Designing a minibinder against acyl-coenzyme A thioesterase 13

A leucine on a short loop between two strands offers a greasy handhold on our target, acyl-coenzyme A thioesterase 13 from Anthoathecata. Beside it lie the target's first helix and the end of another. The structures and binding effects here are all computational predictions, which only experiments could confirm.

Target sequence: MSQLLPIMKQFLKKFTSVNNFDRLAAPVELIAVNLDGKLKFQWTVDETQVNSYGTLHGGYTSFLADYTTSIALAAINNKNAGVSVDLSVTYLNPAKVGEIVFIETECKKLGKRLAFLEFQLKNSDGKLLATAKHTKFIGNETNLKD

Starting minibinder, 94 residues: GNEELKKFKKKIEKMEEKVPDILKAVKNVKIGEEIKINTPFGDLTIKFDEDISLKNEGLGIDHSFKTREEALDGVRKLKRIQKFVKYIIKELMN

This is the structural model for those sequences.
């Protein structure tokens, strides 16, 4: 983990430096890679990530649920992050500019055609801010041919 | 590419060669027993008390598993993560 972490961080920094939608994840830093395939990220909420009420935008949270669970899947599925089938996000508590927040991802099941991923967003006190479930198709594209 | 990346890739490749030994140790470790496997990242310690624990400072491994099958799955995930890291190194060198 400690020697793996710098390499993965460098890759994600390069990955989010490209001018596409994933660049929005650039502020989010990978801080742990666990043996069980769980990833942990953190960042400080900034002004570009909040809604008109000054709290963390649910759309940004939803994007990060998609992004971080896709990275977690790619890490254990031969770089194949698949295609999203369903993403369900539950928003529980707000976060404000300047707050440090943490993401934890888990691949609950890695099947042959489907992967089931979970996402949790917490503040520094461990309070749950949001949860997500992400189902991804990772099989052959035979269904697309039907 | 970066010489540090090449050196790290070689360490990962040597670590991959140890995976069969680690799997065998997890399959065979007995309650109260500790098995150490020498790796390029230092010793990997497998210990069976109430849970099966795997520990290696160089890779940042410090994890306990409730069952032997869960521990085996953890080692298989480590193998997959190592494969992904090799891919990442290749991309970073290009």
């Amino acid at each position: 983990m400690s020697q793996l972490l710098p390499i993965m961080k460098q890759f994600l920094k390069k990955f989010t430096s490209v001018n596409n939608f994933d660049r929005l994840a650039a502020p989010v830093e990978l801080i742990a890679v666990n043996l069980d395939g769980k990833l942990k990220f953190q960042w400080t909420v900034d002004e570009t990530q909040v809604n008109s009420y000054g709290t963390l935008h649910g759309g940004y949270t939803s994007f990060l649920a998609d992004y971080t669970t896709s990275i977690a899947l790619a890490a254990i599925n031969n770089k194949n992050a698949g295609v999203s089938v369903d993403l369900s996000v539950t928003y529980l508590n707000p976060a404000k500019v300047g707050e440090i927040v943490f993401i934890e991802t888990e691949c609950k099941k890695l099947g042959k055609r489907l992967a089931f991923l979970e996402f949790q967003l917490k503040n520094s006190d461990g309070k749950l801010l949001a949860t997500a479930k992400h189902t991804k198709f990772i099989g052959n594209e035979t269904n697309l041919k039907d | 590419g970066n010489e540090e990346l090449k050196k790290f890739k070689k360490k990962i490749e040597k670590m991959e060669e140890k995976v069969p030994d680690i799997l065998k140790a997890v399959k065979n470790v007995k309650i109260g027993e500790e098995i150490k496997i020498n790796t390029p990242f230092g010793d990997l310690t497998i210990k069976f008390d109430e849970d099966i624990s795997l520990k290696n400072e160089g890779l940042g491994i410090d994890h306990s598993f409730k069952t032997r099958e869960e521990a085996l799955d953890g080692v298989r995930k480590l193998k997959r993560i190592q494969k992904f890291v090799k891919y990442i190194i290749k991309e970073l060198m290009n």

That leucine is the target's Leu35, and the binder surrounds it with Leu54, Ile61, Phe65 and Leu78. The binder's second helix runs along the target's Leu4, Ile7, Met8 and Phe11, while its first helix and loops meet the target's Gln3. Every mutation is made in the binder, on the current lead, which at first is the starting design.

1. We begin with Arg80 to Trp, which ranks far lower than the start. Both side chains rest against the target's Ile76, but binder residues His63 and Lys77 lose their contact and hydrogen bond, respectively, with the target's Asp36. A rigid ring may fit this spot less easily than a flexible, charged chain.

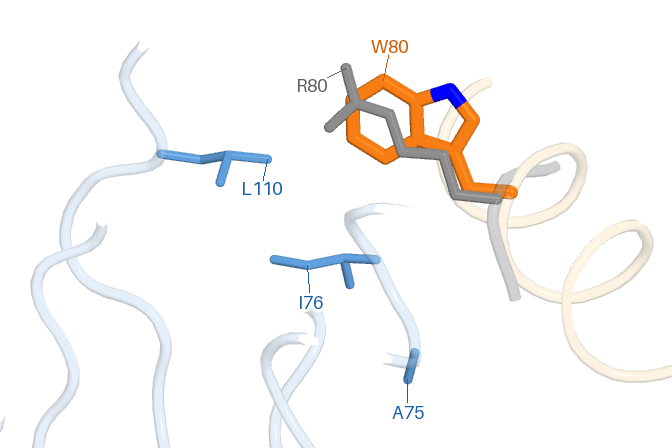
Arg80 to Trp beside the target's Ala75, Ile76 and Leu110, with the old side chain gray, the new one orange and target residues blue. These views use one predicted model apiece and draw its polar contacts as dashes; some don't hold up in repeat predictions, and the text doesn't count them.

2. Phe8 to Ala with Lys11 to Leu scores below the current lead. The phenylalanine covers the target's Gln3, Leu4 and Ile7, whereas alanine only grazes Ile7. Leucine cannot make lysine's hydrogen bond to the target's Gln3, and the binder's Gly58 loses its backbone bond there too. Either mutation could be responsible.

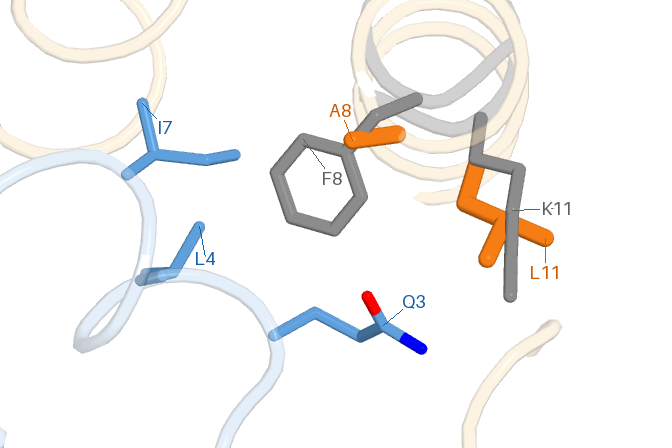
Phe8 to Ala and Lys11 to Leu, with the target's Gln3, Leu4 and Ile7.

3. Met15 to Gln, in the first helix, ranks higher and becomes the current lead. Neither side chain has a steady hold on the target. Elsewhere, the binder's Glu91 gains the target's Phe11 while its Val85 loses the target's Leu4, so the contacts offer no clear explanation.

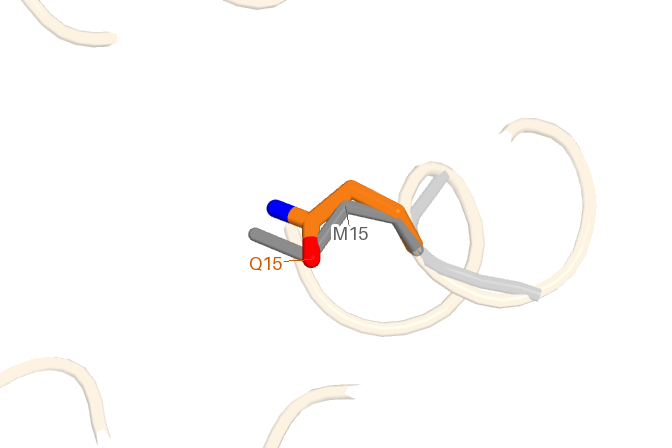
Met15 to Gln, with no target residue near enough to draw.

4. Next come Gln82 to Leu and Ile88 to Met, and the design scores above the current lead. Leucine reaches the target's Leu4, where glutamine had no lasting contact. Methionine keeps the target's Met8 and Phe11 but gives up Ile7, and the binder's Lys83 gains a hydrogen bond to the target's Asn78. Extra hydrophobic cover may help, though we cannot divide the credit. Both mutations carry forward.

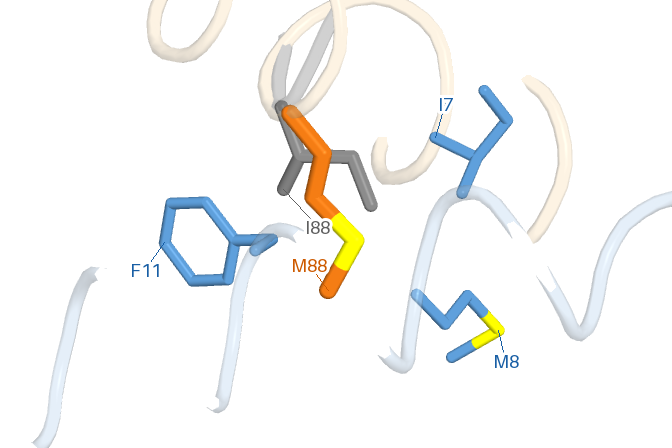
Ile88 to Met among the target's Ile7, Met8 and Phe11.

5. With Ile89 to Glu and Leu92 to Phe, the design ranks much lower. In the current lead, Ile89 meets the target's Ile7, and Leu92 lies against its Gln10, Phe11 and Lys14. The variant cannot be placed reliably, so its contacts are unknown. A charge against a hydrophobic residue, or an oversized ring, could be the cause.

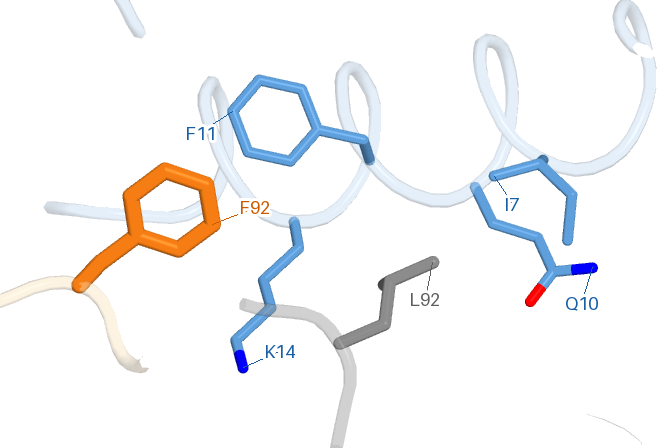
Leu92 to Phe, overlaid on the earlier pose, with the target's Ile7, Gln10, Phe11 and Lys14.

6. Gly58 to Tyr together with Glu91 to Val ranks lower. Tyrosine leans on the target's Gln3, but glycine's backbone hydrogen bond to that residue is gone. Valine preserves glutamate's contacts with the target's Phe11 and Lys14 and adds some packing against the lysine. Perhaps the loop needs glycine's flexibility, although valine also removes a charge and suits helices poorly.

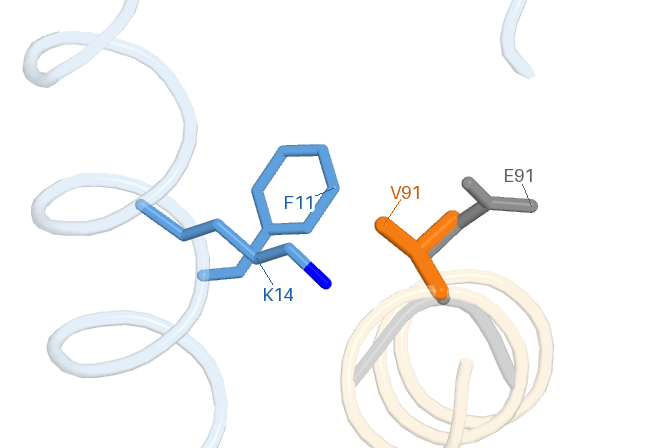
Glu91 to Val next to the target's Phe11 and Lys14.

7. The pairing of Phe41 to Glu and Lys77 to Gly scores far below the current lead. Glutamate replaces the ring's packing against the target's Gln3 with a hydrogen bond, while the binder's Lys11 and Gly58 lose theirs. Glycine gives up lysine's hold on the target's Asp36 and only brushes Leu35. It may also loosen the binder's helix.

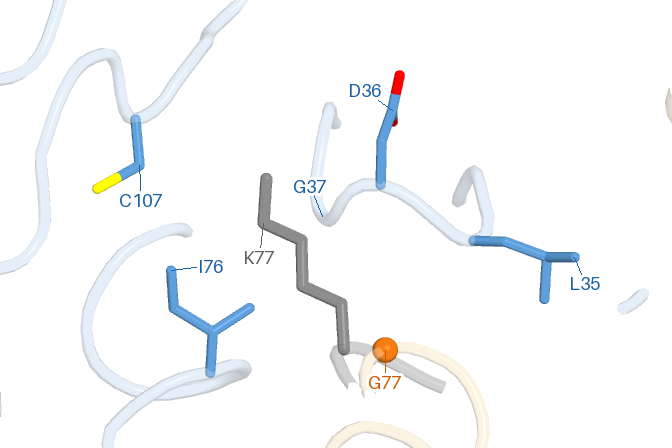
Lys77 to Gly, with the target's Leu35, Asp36, Gly37 and Ile76.

8. Val85 to Ala plus Glu91 to Phe scores below the current lead. Valine nestles among the target's Leu4, Ile7 and Met8, while alanine scarcely reaches Leu4. Phenylalanine keeps glutamate's partners and extends to the target's Phe15. Plausibly, new contact at the rim cannot make up for a hollow in the middle.

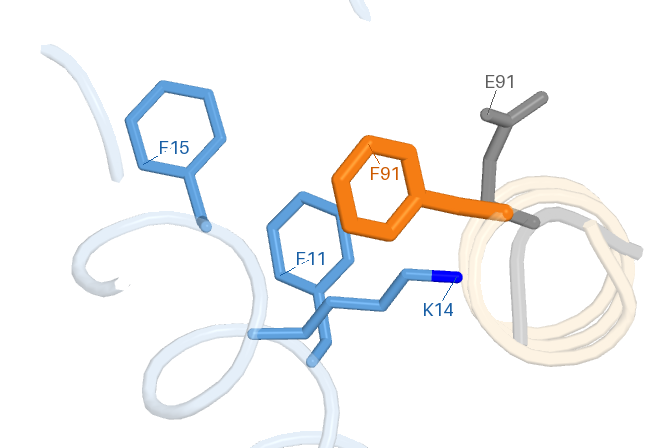
Glu91 to Phe alongside the target's Phe11, Lys14 and Phe15.

9. Leu78 to Val and Lys83 to Arg leave the ranking about level, and neither is kept. Valine still touches the target's Leu35. Arginine retains lysine's hydrogen bond to the target's Asn78 and adds some packing there. Both swaps preserve the chemistry, which fits the outcome.

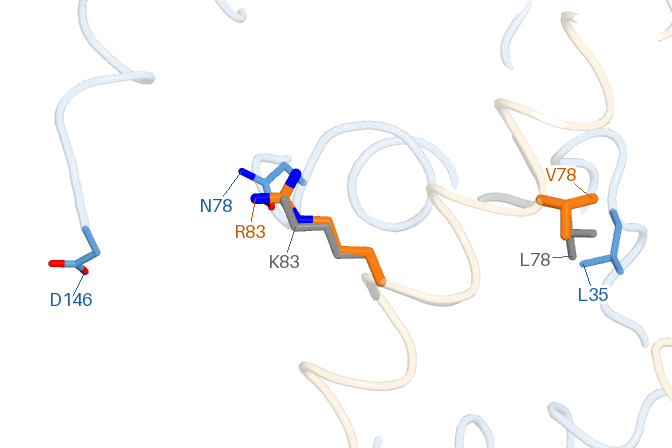
Lys83 to Arg and Leu78 to Val, with the target's Leu35, Asn78 and Asp146.

10. His63 to Lys, on the fourth strand, scores about the same, so the current lead stays. Like histidine, lysine lies against the target's Asp36, and it adds a salt bridge, while the binder's Leu54 slips off the target's Leu35. A salt bridge may earn little where water competes for both charges.

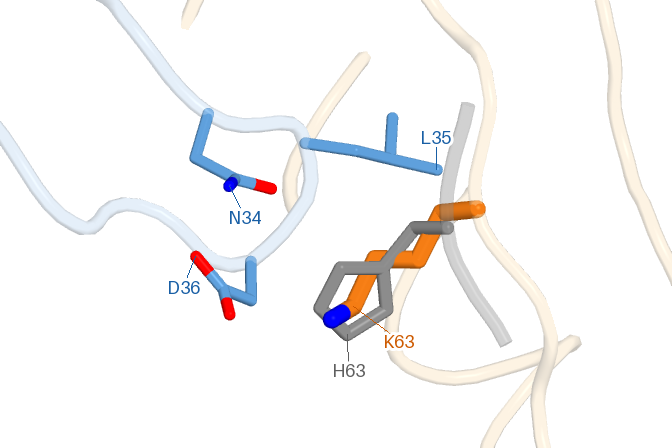
His63 to Lys near the target's Asn34, Leu35 and Asp36.

11. Combining His63 to Asn with Ile81 to His gives a design that ranks lower. Asparagine leaves the target's Asp36, hydrogen-bonding to its Asn34 and touching Leu35. At position 81, isoleucine's contact with the target's Val33 gives way to histidine's with Ala75. A polar ring may be unwelcome in this hydrophobic spot, but its effect is not isolated.

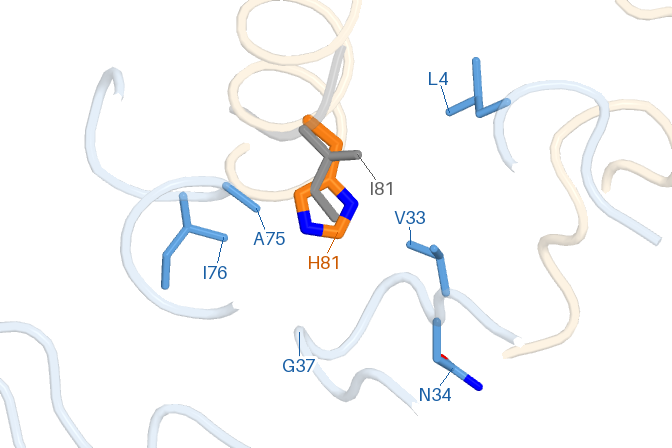
Ile81 to His, with the target's Leu4, Val33, Asn34, Gly37, Ala75 and Ile76.

12. Leu59 to Met with Lys77 to Ser ranks roughly even and is set aside. Methionine keeps the target's Leu4, and its backbone bonds to the target's Gln3 as well as Ser2. Serine hydrogen-bonds to the backbone of the target's Leu35 in place of Asp36. The binder's Phe8, Lys11 and Phe41 all let go of the target's Gln3, so gains and losses may cancel.

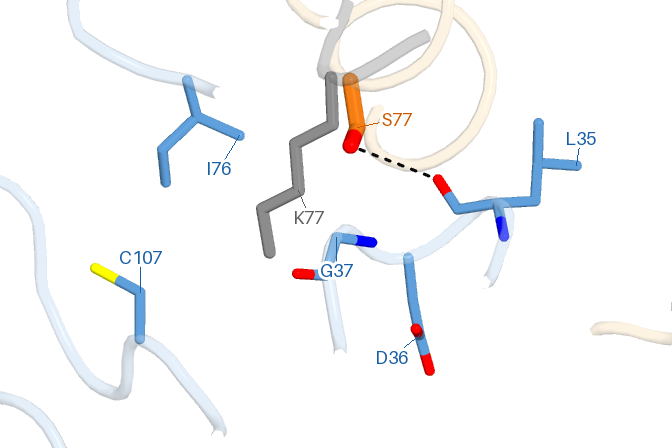
Lys77 to Ser beside the target's Leu35, Asp36, Gly37 and Ile76.

13. Now we take Lys77 to Phe and Arg80 to Phe, which together score well below the current lead. Phe77 trades the target's Asp36 for a broad patch of Val33, Asn34, Leu35, Gly37 and Ile76. Phe80 meets only the target's Ile76, as arginine does. Since tryptophan alone at position 80 also ranks far lower, suspicion falls on the ring there.

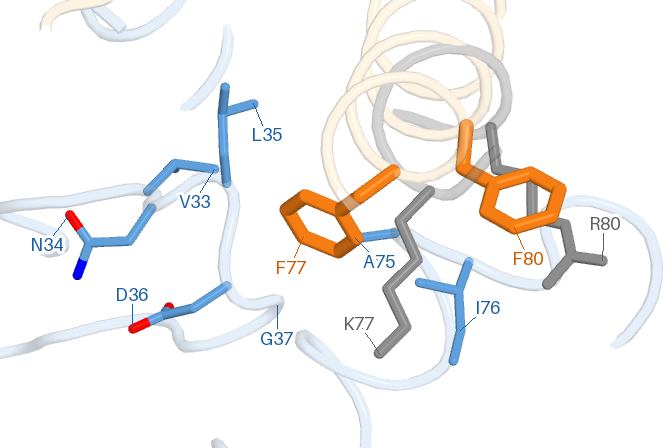
Lys77 to Phe and Arg80 to Phe, with the target's Val33 through Gly37, Ala75 and Ile76.

14. Ile12 to Phe and Glu57 to Asp rank far lower. Isoleucine only skims the target's Leu4, while the ring presses against Leu4 and Ile7. The acidic loop residue shifts a faint contact from the target's Met1 to Ser2. The binder's Phe8 loses the target's Leu4 and its Lys11 loses the bond to Gln3, suggesting that the new ring crowds its neighbors.

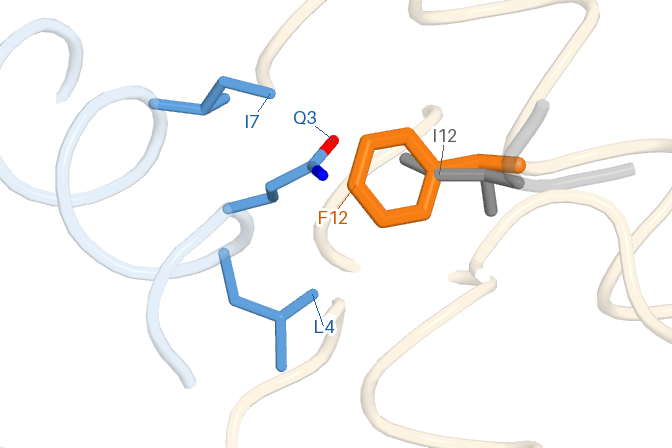
Ile12 to Phe facing the target's Gln3, Leu4 and Ile7.

15. For Phe41 to Met with Glu91 to Leu, the design scores below the current lead. Methionine turns firm packing against the target's Gln3 into glancing contact with Gln3 and Leu4. Leucine keeps the target's Phe11 but loses the backbone hydrogen bond to Lys14. Every hydrophobic replacement for Glu91 has ranked lower, though always with a second mutation.

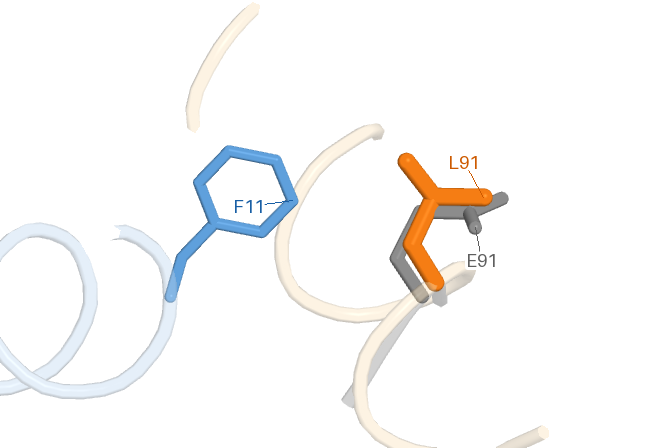
Glu91 to Leu with the target's Phe11.

16. Lys11 to Ala plus Leu92 to Arg scores far below the current lead, and the binder settles into a different pose. Alanine loses the hydrogen bond to the target's Gln3. Arginine abandons the target's Gln10, Phe11 and Lys14 for its Phe15 and a salt bridge with Asp22. Changing anchors at both ends of the target's helix may be what displaces the binder.

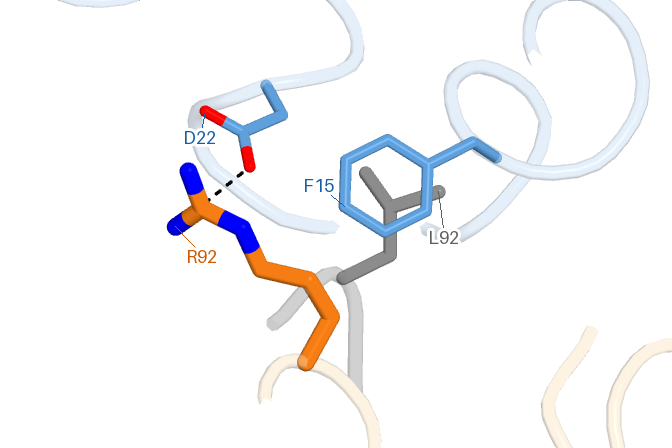
Leu92 to Arg, with the old binder overlaid on the new pose, near the target's Phe15 and Asp22.

17. Lys77 to Phe, this time with Tyr87 to Trp, ranks higher and takes over as the current lead. Phe77 again exchanges the target's Asp36 for Val33, Asn34, Leu35, Gly37 and Ile76, a largely nonpolar surface suited to a ring. Tryptophan keeps tyrosine's partners, the target's Phe11 and Lys79, and the binder's Gly58 and Leu59 add backbone bonds to the target's first residues. Either mutation may contribute, and the contrast with design 13 suggests that keeping Arg80 matters.

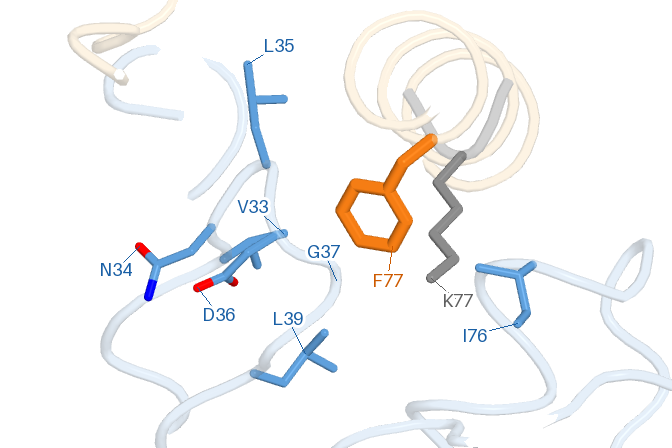
Lys77 to Phe amid the target's Val33 through Gly37, Leu39 and Ile76.

18. Phe84 to Ile scores below the current lead. Phenylalanine bridges two target helices, touching Met8, Ala74, Ala75 and Lys79, whereas isoleucine reaches only Ala75. The binder's Arg80 also loses a hydrogen bond to the backbone of the target's Ile76, and its Trp87 loses the target's Lys79. This pocket apparently needs the ring's reach.

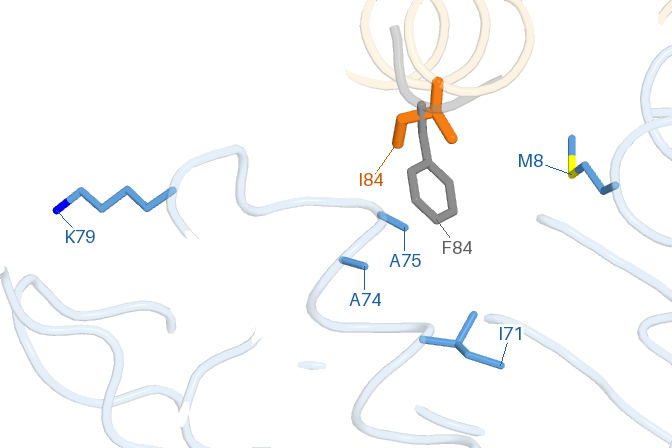
Phe84 to Ile, with the target's Met8, Ile71, Ala74, Ala75 and Lys79.

The best overall is design 17, which ranks far higher than the start and has a confidently predicted interface. It carries Met15 to Gln, Lys77 to Phe, Gln82 to Leu, Tyr87 to Trp and Ile88 to Met.

Final sequence: GNEELKKFKKKIEKQEEKVPDILKAVKNVKIGEEIKINTPFGDLTIKFDEDISLKNEGLGIDHSFKTREEALDGVRFLKRILKFVKWMIKELMN

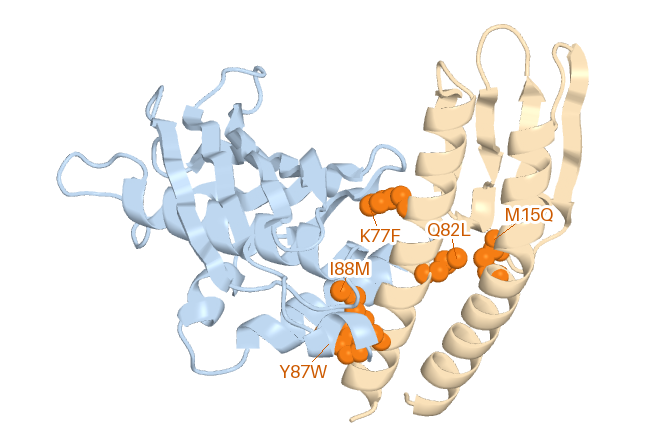
The final complex, with the target pale blue, the binder pale orange and side chains that differ from the start as orange spheres.

So what does this target want? The predictions favor a hydrophobic stripe on the binder's second helix, with Leu82, Val85, Met88, Ile89 and Leu92 following the target's first helix. They favor aromatic rings in particular places: Phe84 between the target's helices, Trp87 by its Phe11 and Lys79, and Phe77 against its Leu35 loop, with hydrophobic Ile81 beside its Val33. Around the target's Gln3, they favor packing from the binder's Phe8 and Phe41 and hydrogen bonds from its Lys11 and Gly58.

The clearest single-mutation lessons are to keep the binder's Arg80 and Phe84 and to prefer glutamine over methionine at position 15. Paired mutations argue more tentatively against shrinking Phe8 or Val85, enlarging Ile12, putting charge at 89 or 92, or making Glu91 hydrophobic. An added salt bridge or ring contact does not by itself improve predicted binding, and the favored designs add hydrophobic cover while keeping the central anchors in place.